Q: What surface of the target does the binder cover?

A: A patch of strands and adjoining loops on a DUF3060 domain-containing protein from Mycobacteriaceae. Every structure and binding outcome here is a computational prediction, not an assay result.

Q: The target sequence is: MNWTTVAGALATCVVTIAVTPAAPPPAAHAKNGDTHVTGQGLEQTLDCNESTLIVNGTSNIVTAKGTCWAVTVMGSSNTVVADTVVNDITVYGWDATVFYKNGDPFIWDRGRELGMVNRIQRVGP
The starting nanobody, numbered sequentially, is: EVQLVESGGGLVQTGDSLRLSCAASGSISSYIAMAWFRQAPGKQRELVARVRRDGSTYYADFAKVRFTISRDTAKQTVYLQMSSLRPEDTAVYYCAVRGPIGSYWGQGTQVTVSS

Computed backbone of the complex, before any changes:
């Protein structure tokens, strides 16, 4: 008698990307606040939700959907691709890349004032 | 260390005006912009208006005609003059100050516009 082999379930590894939880509240009683991405080699896509996006650490890649009020980049070799930035993009780090599609933000490359190289560019549709 | 205190909210009727104020209680030695945001029940927070340190302004489309942002730099205070209020303007209005790294946020003031 033939043994009917139970079809082995393909182990579907649902890669649960640990979406970094919302940044800890910056002050007591704040309703909405800044969005923090801090780490080493993180790759995240998030909705900016009108927040200030703050990226720190090394070699992180952040895709920010929606509208960012502002963007701060610190640390080294961080990349931000943002849909819309309203007020400003301020960079303190080194070897940062910030692309944005929409908005008229004030660009303040503080790293360049110290001889550090950063790339902050409007990119088209 | 910096606290923002909003005032001037309340219950008003359609067509009324309100002036919101937001005062910083600590020293803001370096800031990039001051702004008003609002959040209606069940909706995402949205920018209403902002004024940069150099005085330049930006308004959301819904605010361009009816709202005016202004500031008093000596008092570290930002204002939102709202006129011709409508029920859809009902929200908690938040003051924000963009500092050198992050932003400071107030606790909000409720504006309710009845029909």
């Amino acid at each position: 008698m033939n043994w009917t082999t139970v079809a082995g379930a393909l182990a579907t590894c649902v890669v649960t990307i640990a979406v970094t939880p919302a940044a800890p509240p910056p002050a007591a009683h704040a309703k909405n606040g800044d969005t923090h991405v801090t780490g080493q080699g993180l790759e995240q896509t998030l909705d900016c939700n009108e927040s200030t996006l703050i990226v720190n650490g090394t070699s992180n890649i952040v895709t920010a959907k929606g509208t960012c009020w502002a963007v701060t980049v610190m640390g080294s070799s961080n990349t931000v691709v943002a849909d819309t930035v309203v007020n400003d993009i301020t960079v303190y780090g080194w070897d940062a890349t910030v692309f944005y599609k929409n908005g008229d933000p004030f660009i303040w490359d503080r790293g360049r004032e110290l001889g550090m190289v950063n790339r902050i560019q409007r990119v088209g549709p | 260390e910096v606290q923002l205190v909003e005032s001037g909210g309340g219950l008003v009727q359609t067509g009324d005006s309100l002036r919101l104020s937001c005062a910083a209680s600590g020293s803001i030695s370096s800031y990039i912009a001051m702004a008003w945001f609002r959040q209606a029940p069940g909706k995402q927070r949205e920018l209403v208006a902002r004024v940069r340190r150099d005085g330049s302004t930006y308004y959301a489309d819904f605010a361009k005609v009816r709202f005016t942002i202004s500031r008093d730099t000596a008092k570290q205070t930002v204002y939102l003059q709202m006129s011709s209020l409508r029920p859809e303007d009902t929200a908690v209005y938040y003051c924000a100050v963009r500092g050198p790294i992050g932003s400071y946020w107030g606790q909000g003031t409720q504006v309710t516009v009845s029909s």
Does G99L/I101L compromise predicted binding?

A: Yes, severely. In CDR3, Gly99 has no steady contact, while Ile101 rests against target Ile54 and Met74 and hydrogen-bonds through its backbone to Thr72. The variant has no reliable pose. Losing glycine's flexibility or isoleucine's shape could be responsible.

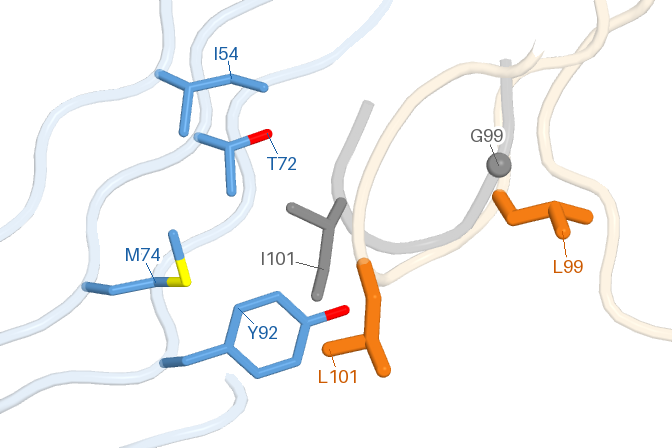
G99L/I101L near target Ile54, Thr72 and Met74, with old side chains gray, new ones orange and target residues blue. Only one of the repeated predictions is pictured each time, with dashes for its possible hydrogen bonds; the text follows the consensus of the predictions, so the two can differ.

Q: True or false: R50Y/R52S is predicted to favor binding over the parent sequence.

A: False; it strongly disfavors it. In the parent's CDR2, Arg50 lies against target Trp69 and hydrogen-bonds to Asn87, and Arg52 bonds to the target backbone at Asn87 and Asp104. Removing both long hydrogen-bond donors leaves the model unable to place the binder confidently.

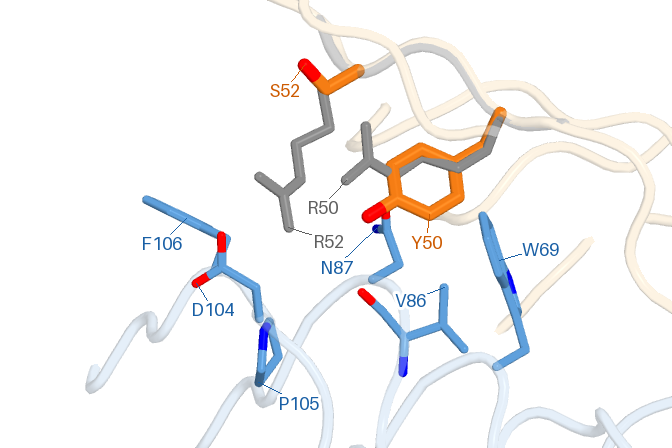
R50Y/R52S overlaid on the parent's pose, near target Trp69, Asn87 and Asp104.

Q: Tell me what R52T/S103H does to predicted affinity.

A: It lowers it sharply, and no convincing pose remains. Ser103 in CDR3 hydrogen-bonds to target Thr52 and Trp69, and through its backbone to Asp34. Histidine may be too large there, and threonine probably cannot match Arg52's reach.

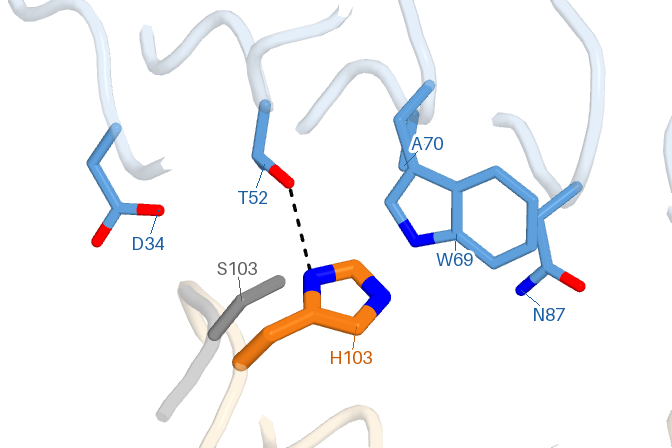
S103H beside target Asp34, Thr52 and Trp69.

Q: Is A33G/Y58I a weaker or stronger partner in the model?

A: Weaker, it appears. In CDR1, Ala33 leans on target Trp69, whereas glycine only grazes Asn87. In CDR2, Tyr58 covers target Val86, but isoleucine finds no lasting contact. Binder Arg50 also loses its bond to Asn87. Either trimmed side chain could account for the decline.

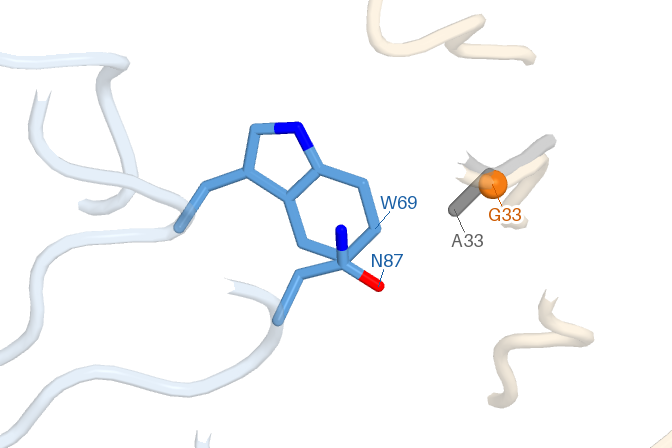
A33G beside target Trp69 and Asn87.

Q: My colleague thinks A33V/S103T binds more poorly than the parent sequence. Do the predictions agree?

A: Yes, by a wide margin, with no dependable pose. Both original side chains touch target Trp69, and both replacements add branching near the backbone, which suggests crowding around that ring.

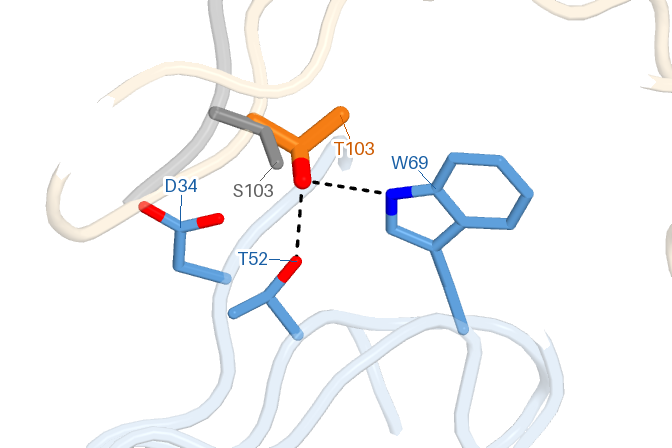
S103T beside target Asp34, Thr52 and Trp69.

Q: How does S103D alter modelled recognition?

A: Recognition worsens. Asp103 keeps the hydrogen bond to target Thr52 but drops those to Asp34 and Trp69. Binder Arg52 gains a salt bridge with target Asp104, but other contacts go, including Ala33's with Trp69. A negative charge near target Asp34 is plausibly unwelcome.

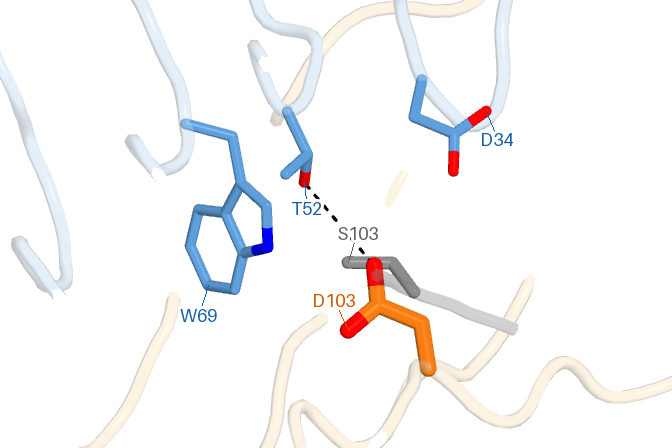
S103D beside target Asp34, Thr52 and Trp69.

Q: Does R98E/P100V compromise predicted binding?

A: Yes, badly; the binder no longer docks with confidence. In CDR3, Arg98 lies against target Trp69 and Ala70, hydrogen-bonds to Thr72 and the Val71 backbone, and forms a salt bridge with Asp88. Pro100's backbone bonds to target Tyr92. Charge reversal beside Asp88 is the likelier culprit, though this round does not isolate it.

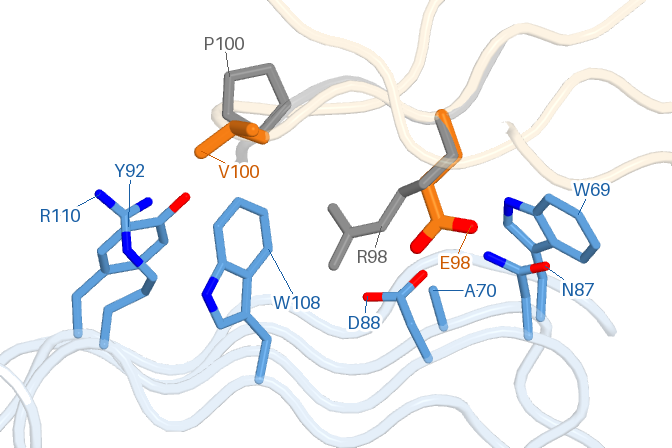
R98E/P100V overlaid on the parent's pose, near target Trp69, Asp88 and Tyr92.

Q: True or false: P100M would favor predicted binding.

A: True. Met100 preserves the backbone bond to target Tyr92 and adds contact with Trp108. A long, flexible, nonpolar side chain suits an aromatic face, which apparently outweighs losing binder Arg45's contact with target Asn32 and Arg52's bond to Asp104. This becomes the parent sequence.

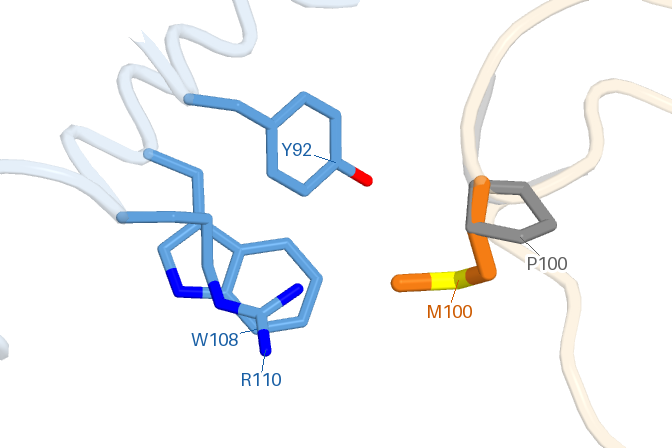
P100M beside target Tyr92, Trp108 and Arg110.

Q: What does A35M/S103D do to expected affinity?

A: It lowers it greatly, leaving no trustworthy pose. Ala35 in CDR1 sits against target Trp69, where methionine may not fit. Ser103 bonds to target Asp34 and Thr52, and aspartate there was already unfavorable alone.

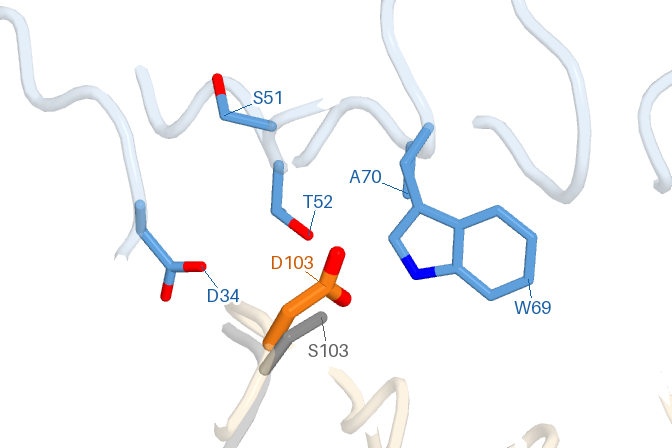
S103D overlaid on the parent's pose, near target Asp34, Thr52 and Trp69.

Q: Is I32L/A35K predicted to be a weaker or stronger partner?

A: Much weaker, with no settled pose. In the parent's CDR1, Ile32 touches target Asp88 and Ala35 touches Trp69. Leucine is a modest change, so I suspect the long, charged lysine, the second large residue at 35 to accompany a steep fall.

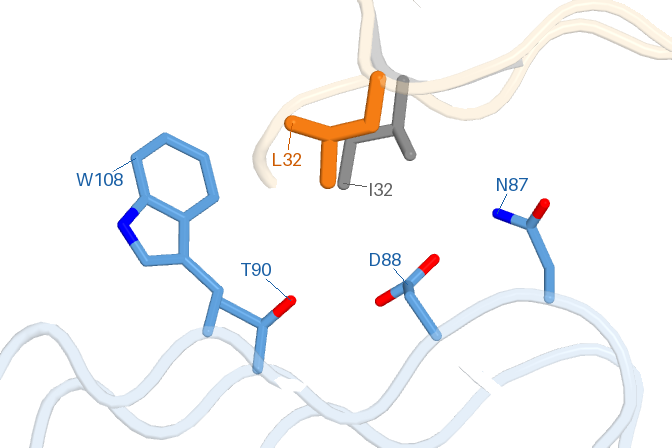
I32L near target Asn87, Asp88 and Trp108.

Q: Is my colleague justified in expecting I32P/R50S to bind more poorly?

A: No, it is predicted to bind more strongly. Pro32 gives up Ile32's contact with target Asp88. Ser50 still touches target Trp69 and now hydrogen-bonds to it instead of Asn87. Binder Arg45, Leu47 and Arg52 gain bonds to target Ser51, Glu50 and Val86 respectively, while Arg98 loses its bond to Val71. Serine may allow closer seating, or proline may steady CDR1. Both carry forward.

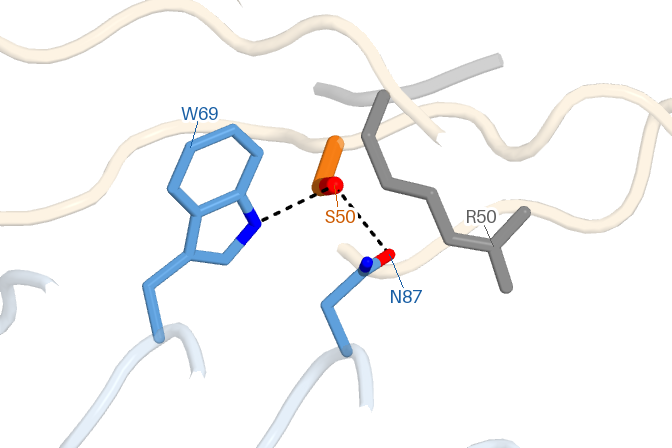
R50S beside target Trp69 and Asn87.

Q: How does S56P/G99L change predicted recognition?

A: It worsens greatly. Neither CDR2 position 56 nor CDR3 position 99 holds a steady contact before or after, and only binder Arg52's bond to target Val86 disappears, so contacts explain little. Both rounds with Leu99 fare badly, suggesting the loop needs glycine's flexibility.

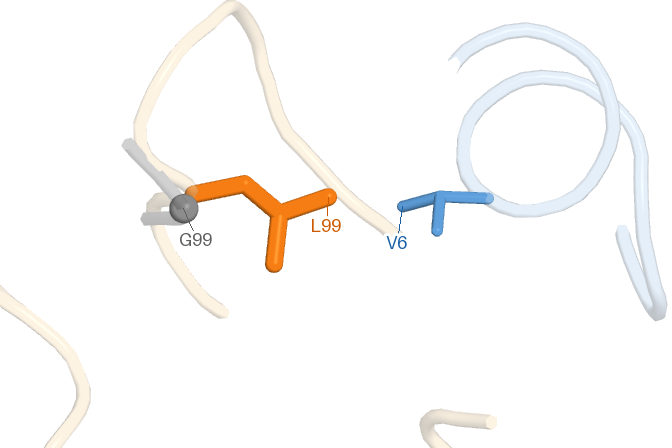
G99L with the old binder overlaid on the new pose, and target Val6 drawn.

Q: Does A33G/S56P compromise binding in the model?

A: No, it's an improvement, and both join the parent sequence. Position 33 still only brushes target Trp69 and Asn87, and 56 stays out of contact. But binder Pro32 now meets target Asp88 and Trp108 and bonds through its backbone to Asn87, although Arg45, Ser50 and Arg52 each shed a contact. Glycine may let CDR1 settle closer, but its share is not isolated. Each mutation previously appeared in a losing pair, so a pair's result need not apply to both members.

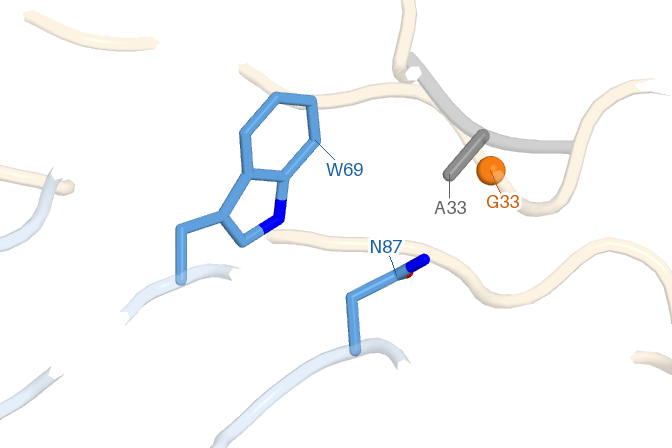
A33G beside target Trp69 and Asn87.

Q: True or false: G33M is expected to favor binding.

A: False; it heavily disfavors it. Methionine, like glycine, scarcely reaches target Trp69 and Asn87. Binder Ser50 regains packing with Trp69, but Pro32 loses all its target contacts. Glycine's value therefore seems to lie in positioning its neighbor.

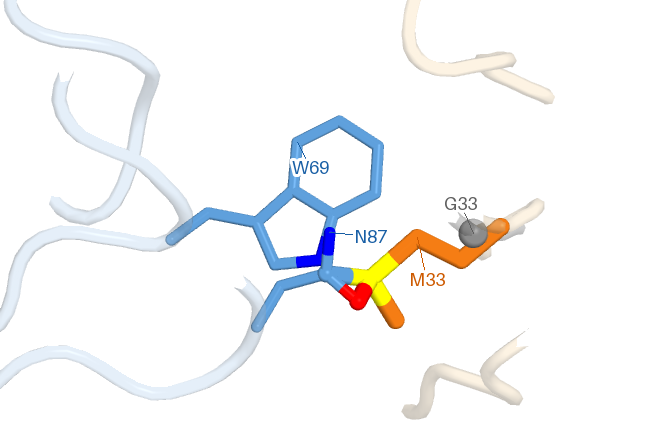
G33M beside target Trp69 and Asn87.

Q: Tell me what G33A/S50T does to computed affinity.

A: It lowers it steeply. Ala33 remains marginal to the interface, and Pro32's contacts vanish again. Thr50 touches and bonds to target Trp69 but lacks serine's bond to Asn87. New contacts from binder Tyr31 and Arg45 evidently do not compensate. Even an added methyl may be too much at one or both sites.

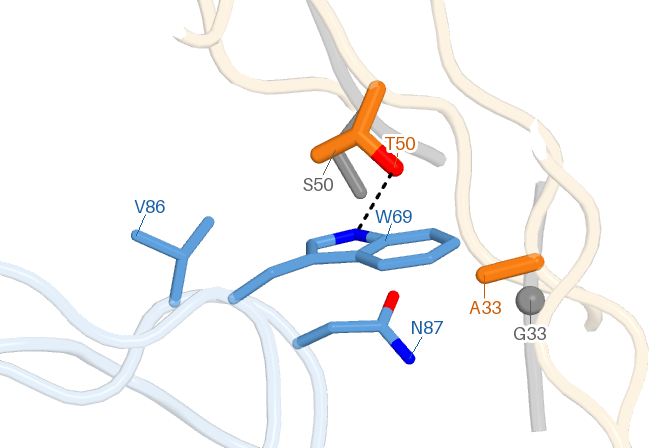
G33A/S50T near target Trp69, Val86 and Asn87.

Q: Is S50M/R52M a weaker or stronger predicted partner?

A: Far weaker, with no credible pose. Ser50 bonds to target Trp69 and Asn87, while Arg52 lies along target Asn87 and Phe106 and holds Asp104 by a salt bridge and a bond to its backbone. Methionine offers neither hydroxyl nor charge to sustain those polar links.

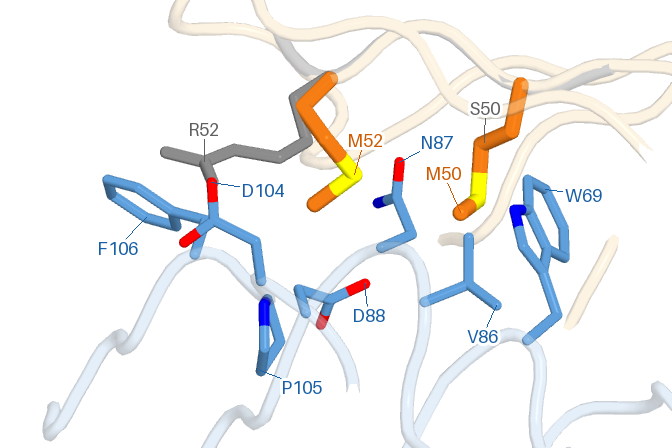
S50M/R52M overlaid on the parent's pose, near target Trp69, Asn87, Asp104 and Phe106.

Q: Which design comes out best overall?

A: The one carrying I32P/A33G/R50S/S56P/P100M, predicted to bind far better than the start, with a confidently modelled interface. Its sequence is: EVQLVESGGGLVQTGDSLRLSCAASGSISSYPGMAWFRQAPGKQRELVASVRRDGPTYYADFAKVRFTISRDTAKQTVYLQMSSLRPEDTAVYYCAVRGMIGSYWGQGTQVTVSS

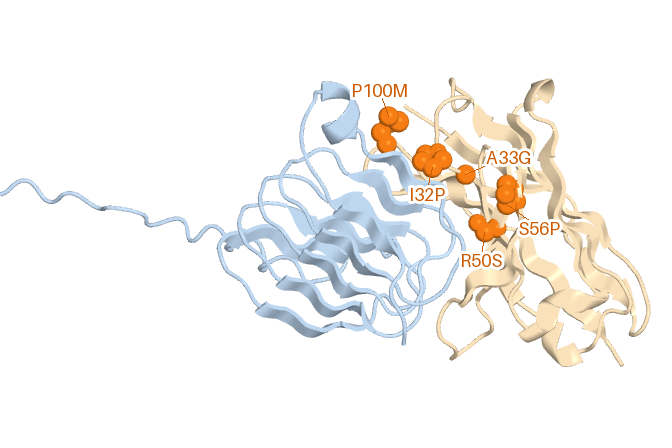
The final complex, with the target pale blue, the binder pale orange and side chains that differ from the start as orange spheres.

Q: What does this target want from a binder?

A: The predictions favor surrounding target Trp69 with small Ala35 and Ser50, framework Phe37 and Leu47, and Arg98. They favor arginines at binder positions 98 and 52, facing target Asp88 and Asp104, and a small, neutral hydroxyl at 103 beside target Asp34 and Thr52. Nonpolar contacts complete the interface: binder Met100 and Pro32 on target Trp108, Ile101 on Ile54 and Met74, and Tyr58 on Val86. Glycines at binder positions 33 and 99 seem to help shape the loops.

The predictions argue against methionine at 33 and aspartate at 103. On evidence from paired mutations only, they also discourage bulk at 35, 99 or 103, enlarging Ser50, and replacing Arg52 or Arg98.